User: The target is a bacterial protein with a carboxymuconolactone decarboxylase-like domain.

Target sequence: MSDITELHQALLARVFDTNATAPLELRRAAFEDTGLDEPISTLIDTVALRSYRVTDEDISATRAAGLSEDQIFEIVVCAAVGQATRQYTSALEALAAAGERGKP

Starting nanobody: EVQLVESGGGVVQPGRSLRLSCAASGFPFEFIKMHWVRQAPGKGLEWIGNILFNLTPEYNPSLKSLVTISRDDSTNTLYLQMNSLRAEDTAIYYCARDDADGKEIAYWGKGTLVTVSS

The predicted pose of the binder on its target:
């Protein structure tokens, strides 16, 4: 088991902890960046793809939809970790493919 | 290369249980959301459910009480437990994985046939 795999499993255990304030289904949807309704979907898409573009309006709309600041923080972290996981997975597959092309 | 090989299909009597397996290789299995899908004779594809990491699986609501999905990342194996099988559960069962971006089902196995018949 690689150190990266162990660290990733630890990170998943933290973001999917049963002691979090946001519901697990919401955190999973944020992690996957799918199955979310407006305005939450807009915030999570922005965090996953263009985090520097998150605005006060995105946060305000999500609060108006009923999420606490703690819940918003939790789903934002889930979104960031989800995107990082997808990028890492893509890199691993790209490396494997490059190794296959280098074989006779 | 990505490979998904289903096994465990066969002829079973109504009311019995059956566990299907899917051996995965050629990709980082532990990071990938996995799915089970089936196709009854003459019908379209029917999604059974998915599993992401060790989280509670998501299921097709019409099948939720009849199936259990699990995975073993140490052996790169996906499982489908089916209980109280009925004639309408006769189908080819496929395991599948998402693409690396997790946005769509991109890779499919050859399937394993389950026939529920007295």
């Amino acid at each position: 088991m690689s150190d990266i795999t162990e660290l990733h499993q630890a990170l998943l255990a933290r973001v999917f902890d049963t002691n979090a304030t946001a519901p697990l289904e919401l955190r999973r949807a944020a992690f996957e960046d799918t199955g979310l309704d407006e305005p939450i979907s807009t915030l999570i898409d922005t965090v996953a793809l263009r985090s520097y573009r998150v605005t006060d309006e995105d946060i305000s709309a999500t609060r108006a939809a009923g999420l606490s600041e703690d819940q918003i923080f939790e789903i934002v972290v889930c979104a960031a970790v989800g995107q990082a996981t997808r990028q890492y997975t893509s890199a691993l597959e790209a490396l494997a493919a490059a190794g296959e092309r280098g074989k006779p | 290369e990505v490979q998904l090989v289903e096994s465990g299909g066969g002829v079973v009597q109504p009311g019995r249980s059956l566990r299907l397996s899917c051996a995965a290789s050629g990709f980082p299995f532990e990071f990938i959301k996995m799915h089970w899908v089936r196709q009854a004779p003459g019908k379209g594809l029917e999604w059974i459910g998915n599993i992401l990491f060790n989280l509670t699986p998501e299921y097709n609501p019409s099948l939720k009480s009849l199936v259990t999905i699990s995975r073993d990342d140490s052996t790169n194996t996906l499982y489908l437990q089916m209980n109280s099988l009925r004639a309408e559960d006769t189908a080819i069962y496929y395991c599948a994985r998402d693409d690396a971006d997790g946005k769509e089902i991109a890779y499919w196995g050859k399937g394993t046939l389950v026939t529920v018949s007295s």

What is the site like?

Advisor: It is helical, with hydrophobic target residues such as L12, F16, Y88 and L92 alongside charged R28, E32 and E93. All structures and binding outcomes here are computed, without experimental support. Numbering runs sequentially along each chain, not by an antibody scheme.

User: Binder K33 in CDR1 forms a salt bridge with target E32, and L55 in CDR2 rests on target F16. Do K33H and L55V together reduce affinity?

Advisor: Yes, predicted affinity falls sharply, and the variant finds no reliable pose. Mostly neutral histidine may lose the bridge, and valine has less reach, but either could be responsible. The starting design remains the incumbent, the best so far and the basis for further edits.

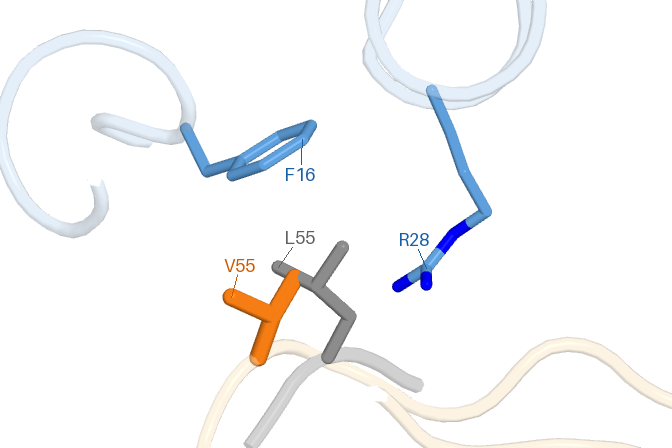
L55V near target F16 and R28, with the old side chain gray, the new one orange and target residues blue. Throughout, dashed lines are the polar contacts of just the one model drawn; only those that persist from model to model count as bonds in the text.

User: Binder F31 in CDR1 touches target H8, Y88, T89 and L92. Would F31Y make a stronger or weaker binder?

Advisor: Much weaker, by prediction, so the incumbent stays. No convincing pose emerges; perhaps the added hydroxyl is hard to bury here.

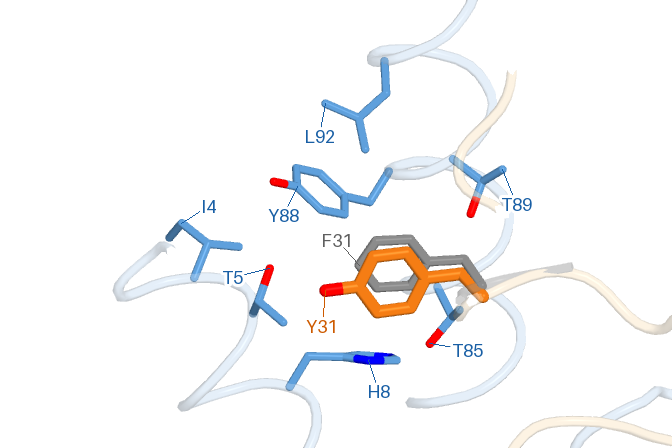
F31Y overlaid on the earlier pose, near target H8, Y88, T89 and L92.

User: Binder F53 in CDR2 lies against target H8, L12 and F31. Hypothetically, would F53Y make binding worse or better?

Advisor: Far worse in the model, and the edit is dropped. The variant's placement is uncertain, but this largely nonpolar patch may lack room or a partner for a hydroxyl.

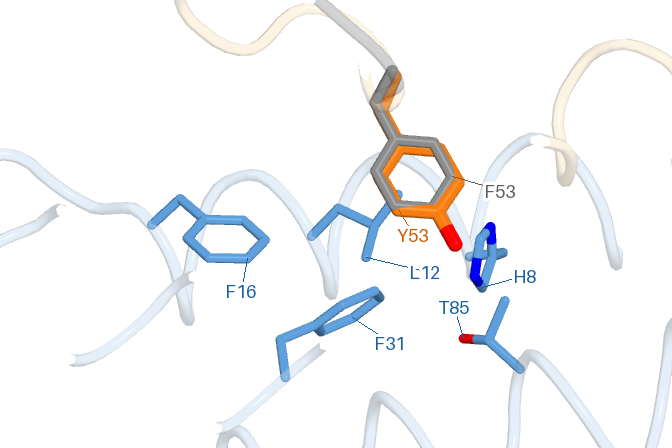
F53Y with target H8, L12, F16 and F31.

User: Does replacing both of those binder rings, with F31N and F53S, loosen the hold?

Advisor: Yes, the predicted hold is greatly reduced, with no dependable pose. Small polar side chains probably leave both hydrophobic patches poorly covered. Neither edit is kept.

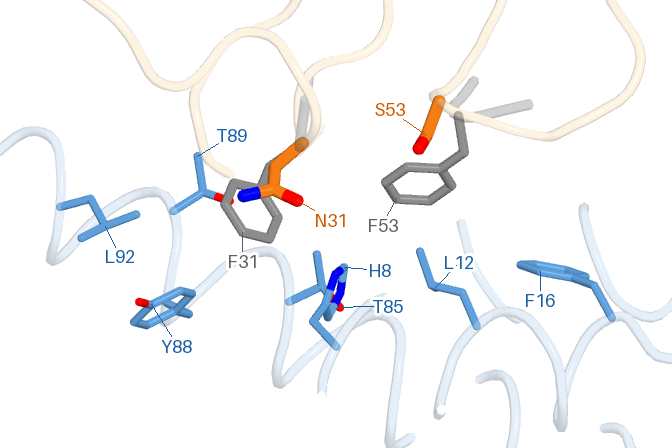
F31N and F53S overlaid on the earlier pose, near target H8, L12, Y88 and L92.

User: Binder E58 in CDR2 bridges to target R28 but sits near target E32, while D101 in CDR3 only grazes target R86 and S90. Do E58Q and D101F reduce affinity?

Advisor: No, predicted affinity increases, and this variant becomes the incumbent. Q58 gives up the salt bridge but still leans on target R28, while F101 remains peripheral. Relieving repulsion from target E32 is a plausible reason, though neither edit is tested alone.

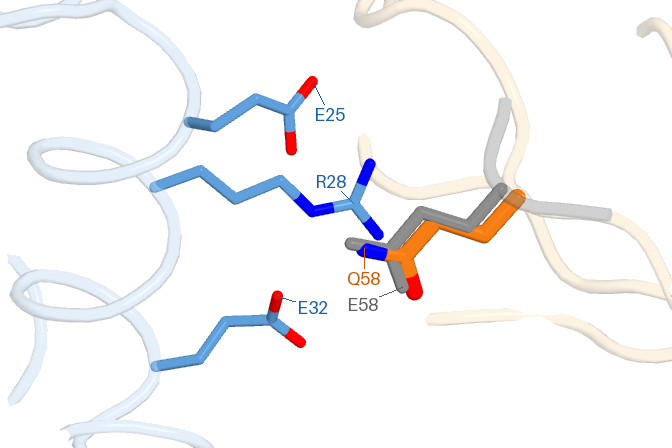
E58Q with target E25, R28 and E32.

User: Binder L55 now contacts target F16 and R28. Would you call the L55Q variant stronger or weaker?

Advisor: Much weaker, as modelled, and it cannot be placed confidently. An amide probably covers the target's F16 ring less well than leucine, which stays.

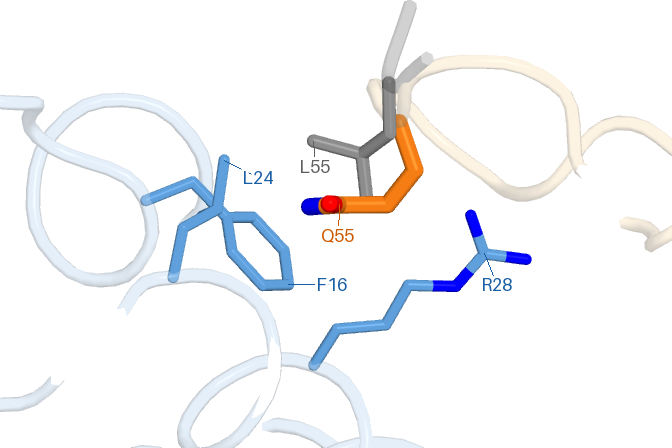
L55Q overlaid on the earlier pose, near target F16, L24 and R28.

User: Binder P28 in CDR1 sits against target L92 and E93. Would P28F make binding worse or better?

Advisor: Predicted binding is far worse, so proline stays. No clear pose results; the large hydrophobic ring may fit this spot poorly.

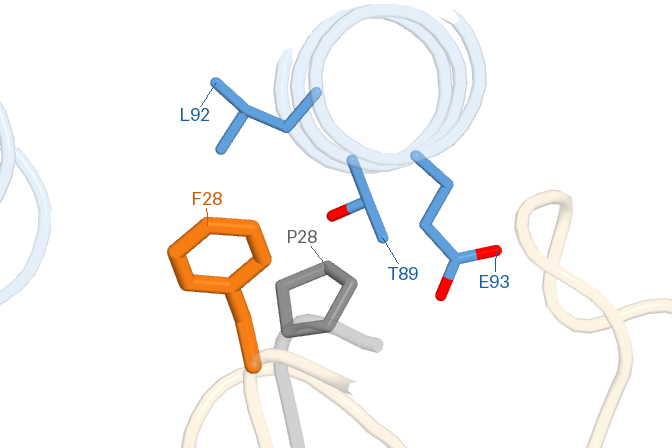
P28F with target T89, L92 and E93.

User: Binder R97 in CDR3 forms a salt bridge with target E93. Does R97E reduce the hold?

Advisor: Yes, the computed hold drops steeply, leaving no trustworthy pose. Reversing the charge presumably turns attraction into repulsion. Arginine is retained.

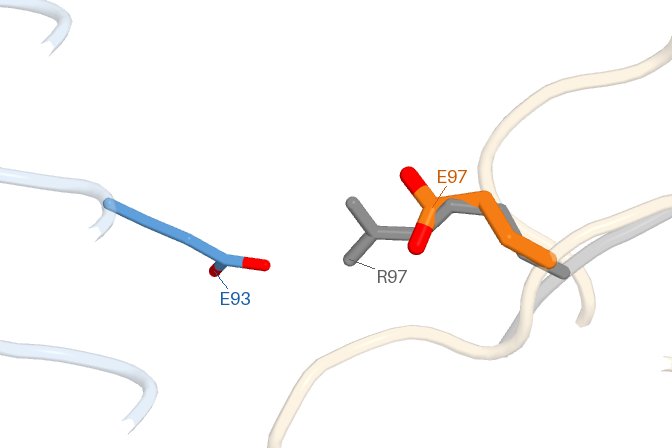
R97E with target E93.

User: Binder F53 still meets target H8, L12 and F31. Does F53I reduce affinity?

Advisor: Yes, expected affinity decreases greatly, and the pose is unresolved. Since tyrosine also fares badly, the patch seems to need phenylalanine's flat, nonpolar ring specifically. The incumbent stands.

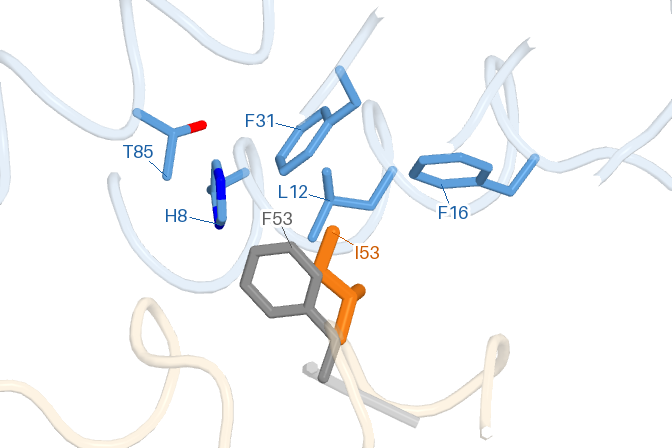
F53I with target H8, L12, F16 and F31.

User: Binder L55 touches target F16 and R28, and A100 in CDR3 touches target S90. With L55N and A100D, is the binder stronger or weaker?

Advisor: Much weaker in the prediction, without a settled pose, so both are dropped. Asparagine may repeat the polarity problem of L55Q, and aspartate may bring negative charge near target E93. Their effects cannot be separated.

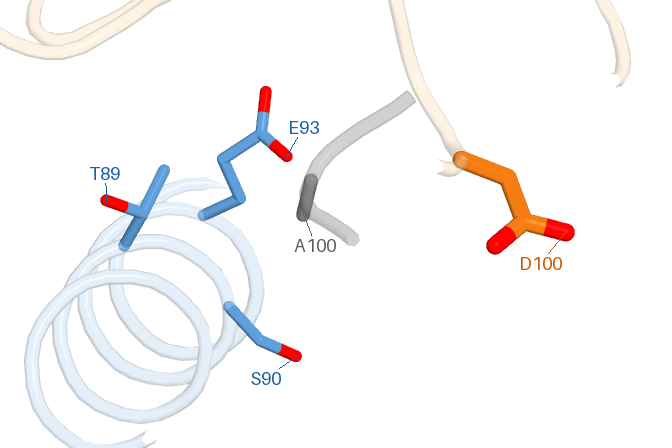
A100D overlaid on the earlier pose, near target T89, S90 and E93.

User: Binder F31 still contacts target H8, Y88, T89 and L92. Would F31L make binding worse or better?

Advisor: Better, by prediction, and F31L joins the incumbent. L31 touches only target Y88 and T89, and binder F53 loses contact with target H8. Those losses do not explain the gain, though a smaller hydrophobic side chain may seat more easily.

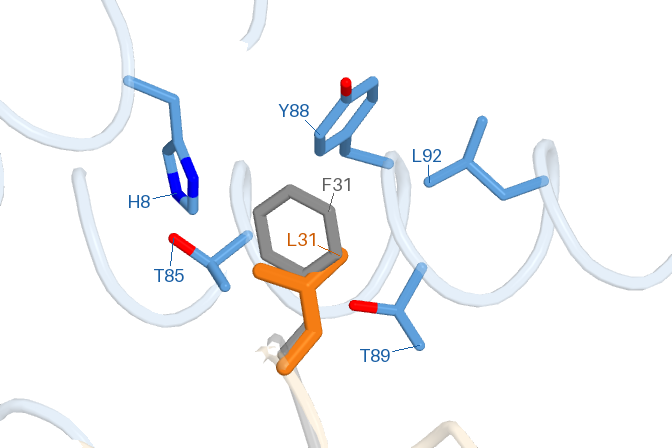
F31L with target H8, Y88, T89 and L92.

User: With binder L31 resting on target Y88 and T89, does L31Y loosen the hold?

Advisor: Yes, the modelled hold is much reduced, so leucine stays. Tyrosine keeps those contacts and also reaches target H8 and L92, so touching more need not help. As with F31Y, its bulk and hydroxyl may be costly to accommodate.

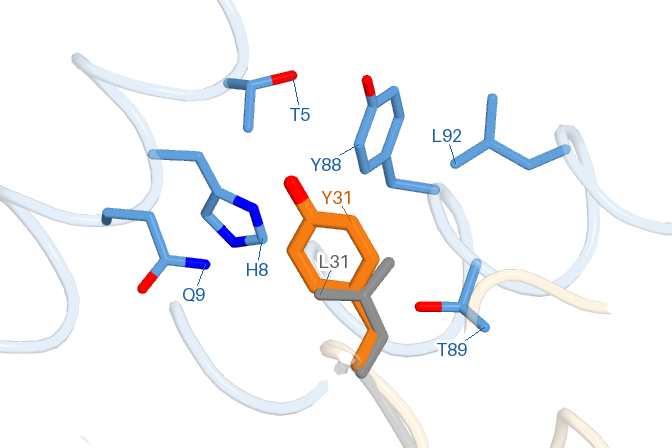
L31Y with target H8, Y88, T89 and L92.

User: Binder K103 in CDR3 makes no consistent contact with the target. Does K103H reduce affinity?

Advisor: No, predicted affinity seems steady. Histidine finds no lasting partner either, which probably explains the indifference. The incumbent is unchanged.

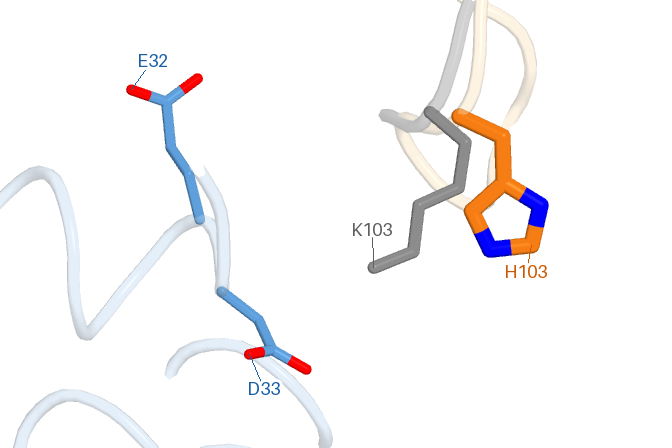
K103H with target E32 and D33.

User: Binder K33 pairs with target E32 while lying near positive target R28, and binder A100 meets target S90. Would K33R with A100H be stronger or weaker?

Advisor: Much weaker, as computed, with no reliable placement, and neither is adopted. Arginine preserves the charge but may crowd target R28, while histidine may be too large for alanine's space. Either could account for the loss.

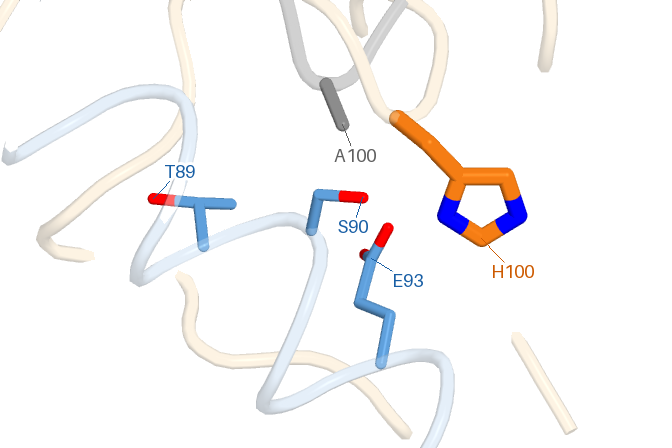
A100H with target T89, S90 and E93.

User: Binder T56 in CDR2 makes a backbone hydrogen bond to target R28. Hypothetically, is T56P worse or better for binding?

Advisor: Better in the model, making this variant the incumbent. Proline keeps that bond and adds contact with target L24, while binder Q58 gains a hydrogen bond to target R28. These additions probably help, and proline may also stiffen the loop.

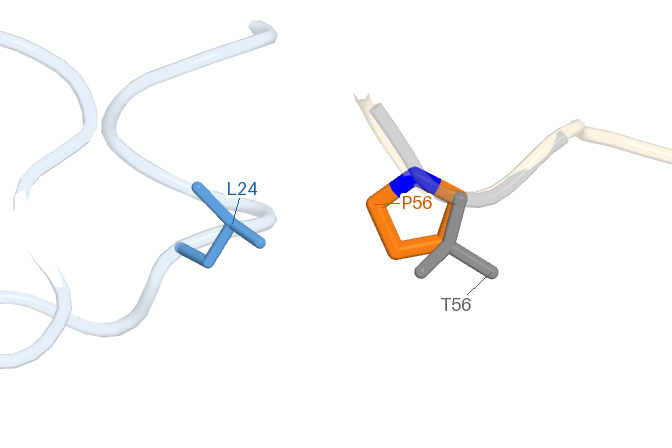
T56P with target L24.

User: Binder P28 still lies against target L92 and E93. Does P28H reduce the hold?

Advisor: No, the predicted hold is about the same, and proline stays. Histidine touches only target L92, and binder K103 now lies near like-charged target R86. Since phenylalanine fares much worse, this position may tolerate a smaller, more polar ring.

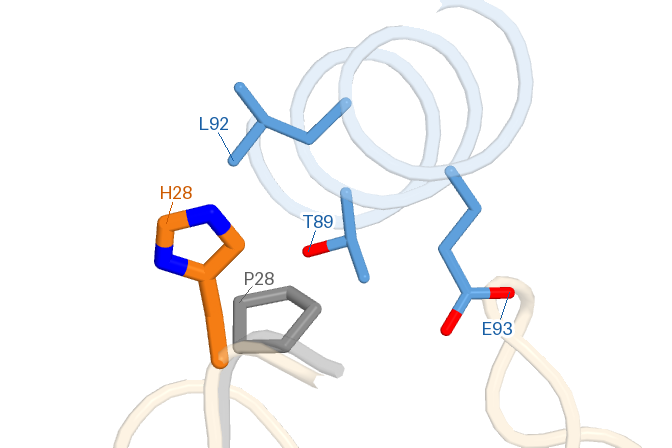
P28H with target T89, L92 and E93.

User: Which design comes out best overall?

Advisor: The one carrying F31L, T56P, E58Q and D101F. It is predicted to bind far better than the start, with moderate confidence in its modelled interface.

Final sequence: EVQLVESGGGVVQPGRSLRLSCAASGFPFELIKMHWVRQAPGKGLEWIGNILFNLPPQYNPSLKSLVTISRDDSTNTLYLQMNSLRAEDTAIYYCARDDAFGKEIAYWGKGTLVTVSS

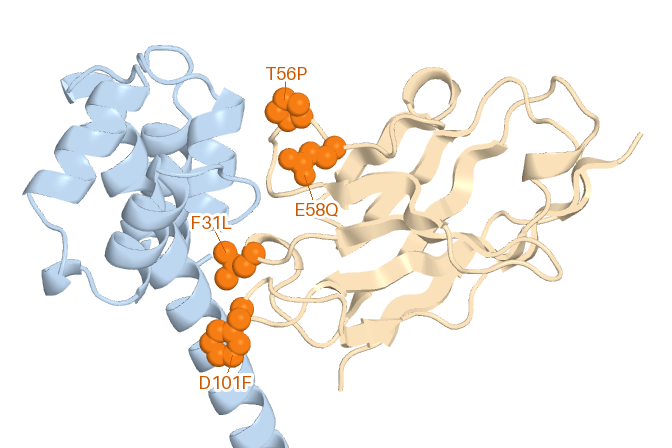
The final complex, with the target pale blue, the binder pale orange and side chains that differ from the start as orange spheres.

User: What does this target want from a binder?

Advisor: The predictions favor closely fitted hydrophobic side chains: binder L31 on target Y88 and T89, F53 on target L12, F16 and F31, L55 on target F16 and R28, and P56 on target L24. Binder I32, N50 and L52 also make contacts but are untested.

They favor keeping the salt bridges from binder K33 to target E32 and from binder R97 to target E93. Neutral Q58 beside target R28 and F101, finally resting on target S90, are supported only as a pair. Binder position 28 accepts proline or histidine, and small A100 is the cautious choice, though it is never changed alone.

On the binder, they disfavor tyrosine at 31 or 53, isoleucine at 53, a polar amide at 55, phenylalanine at 28 and negative charge at 97.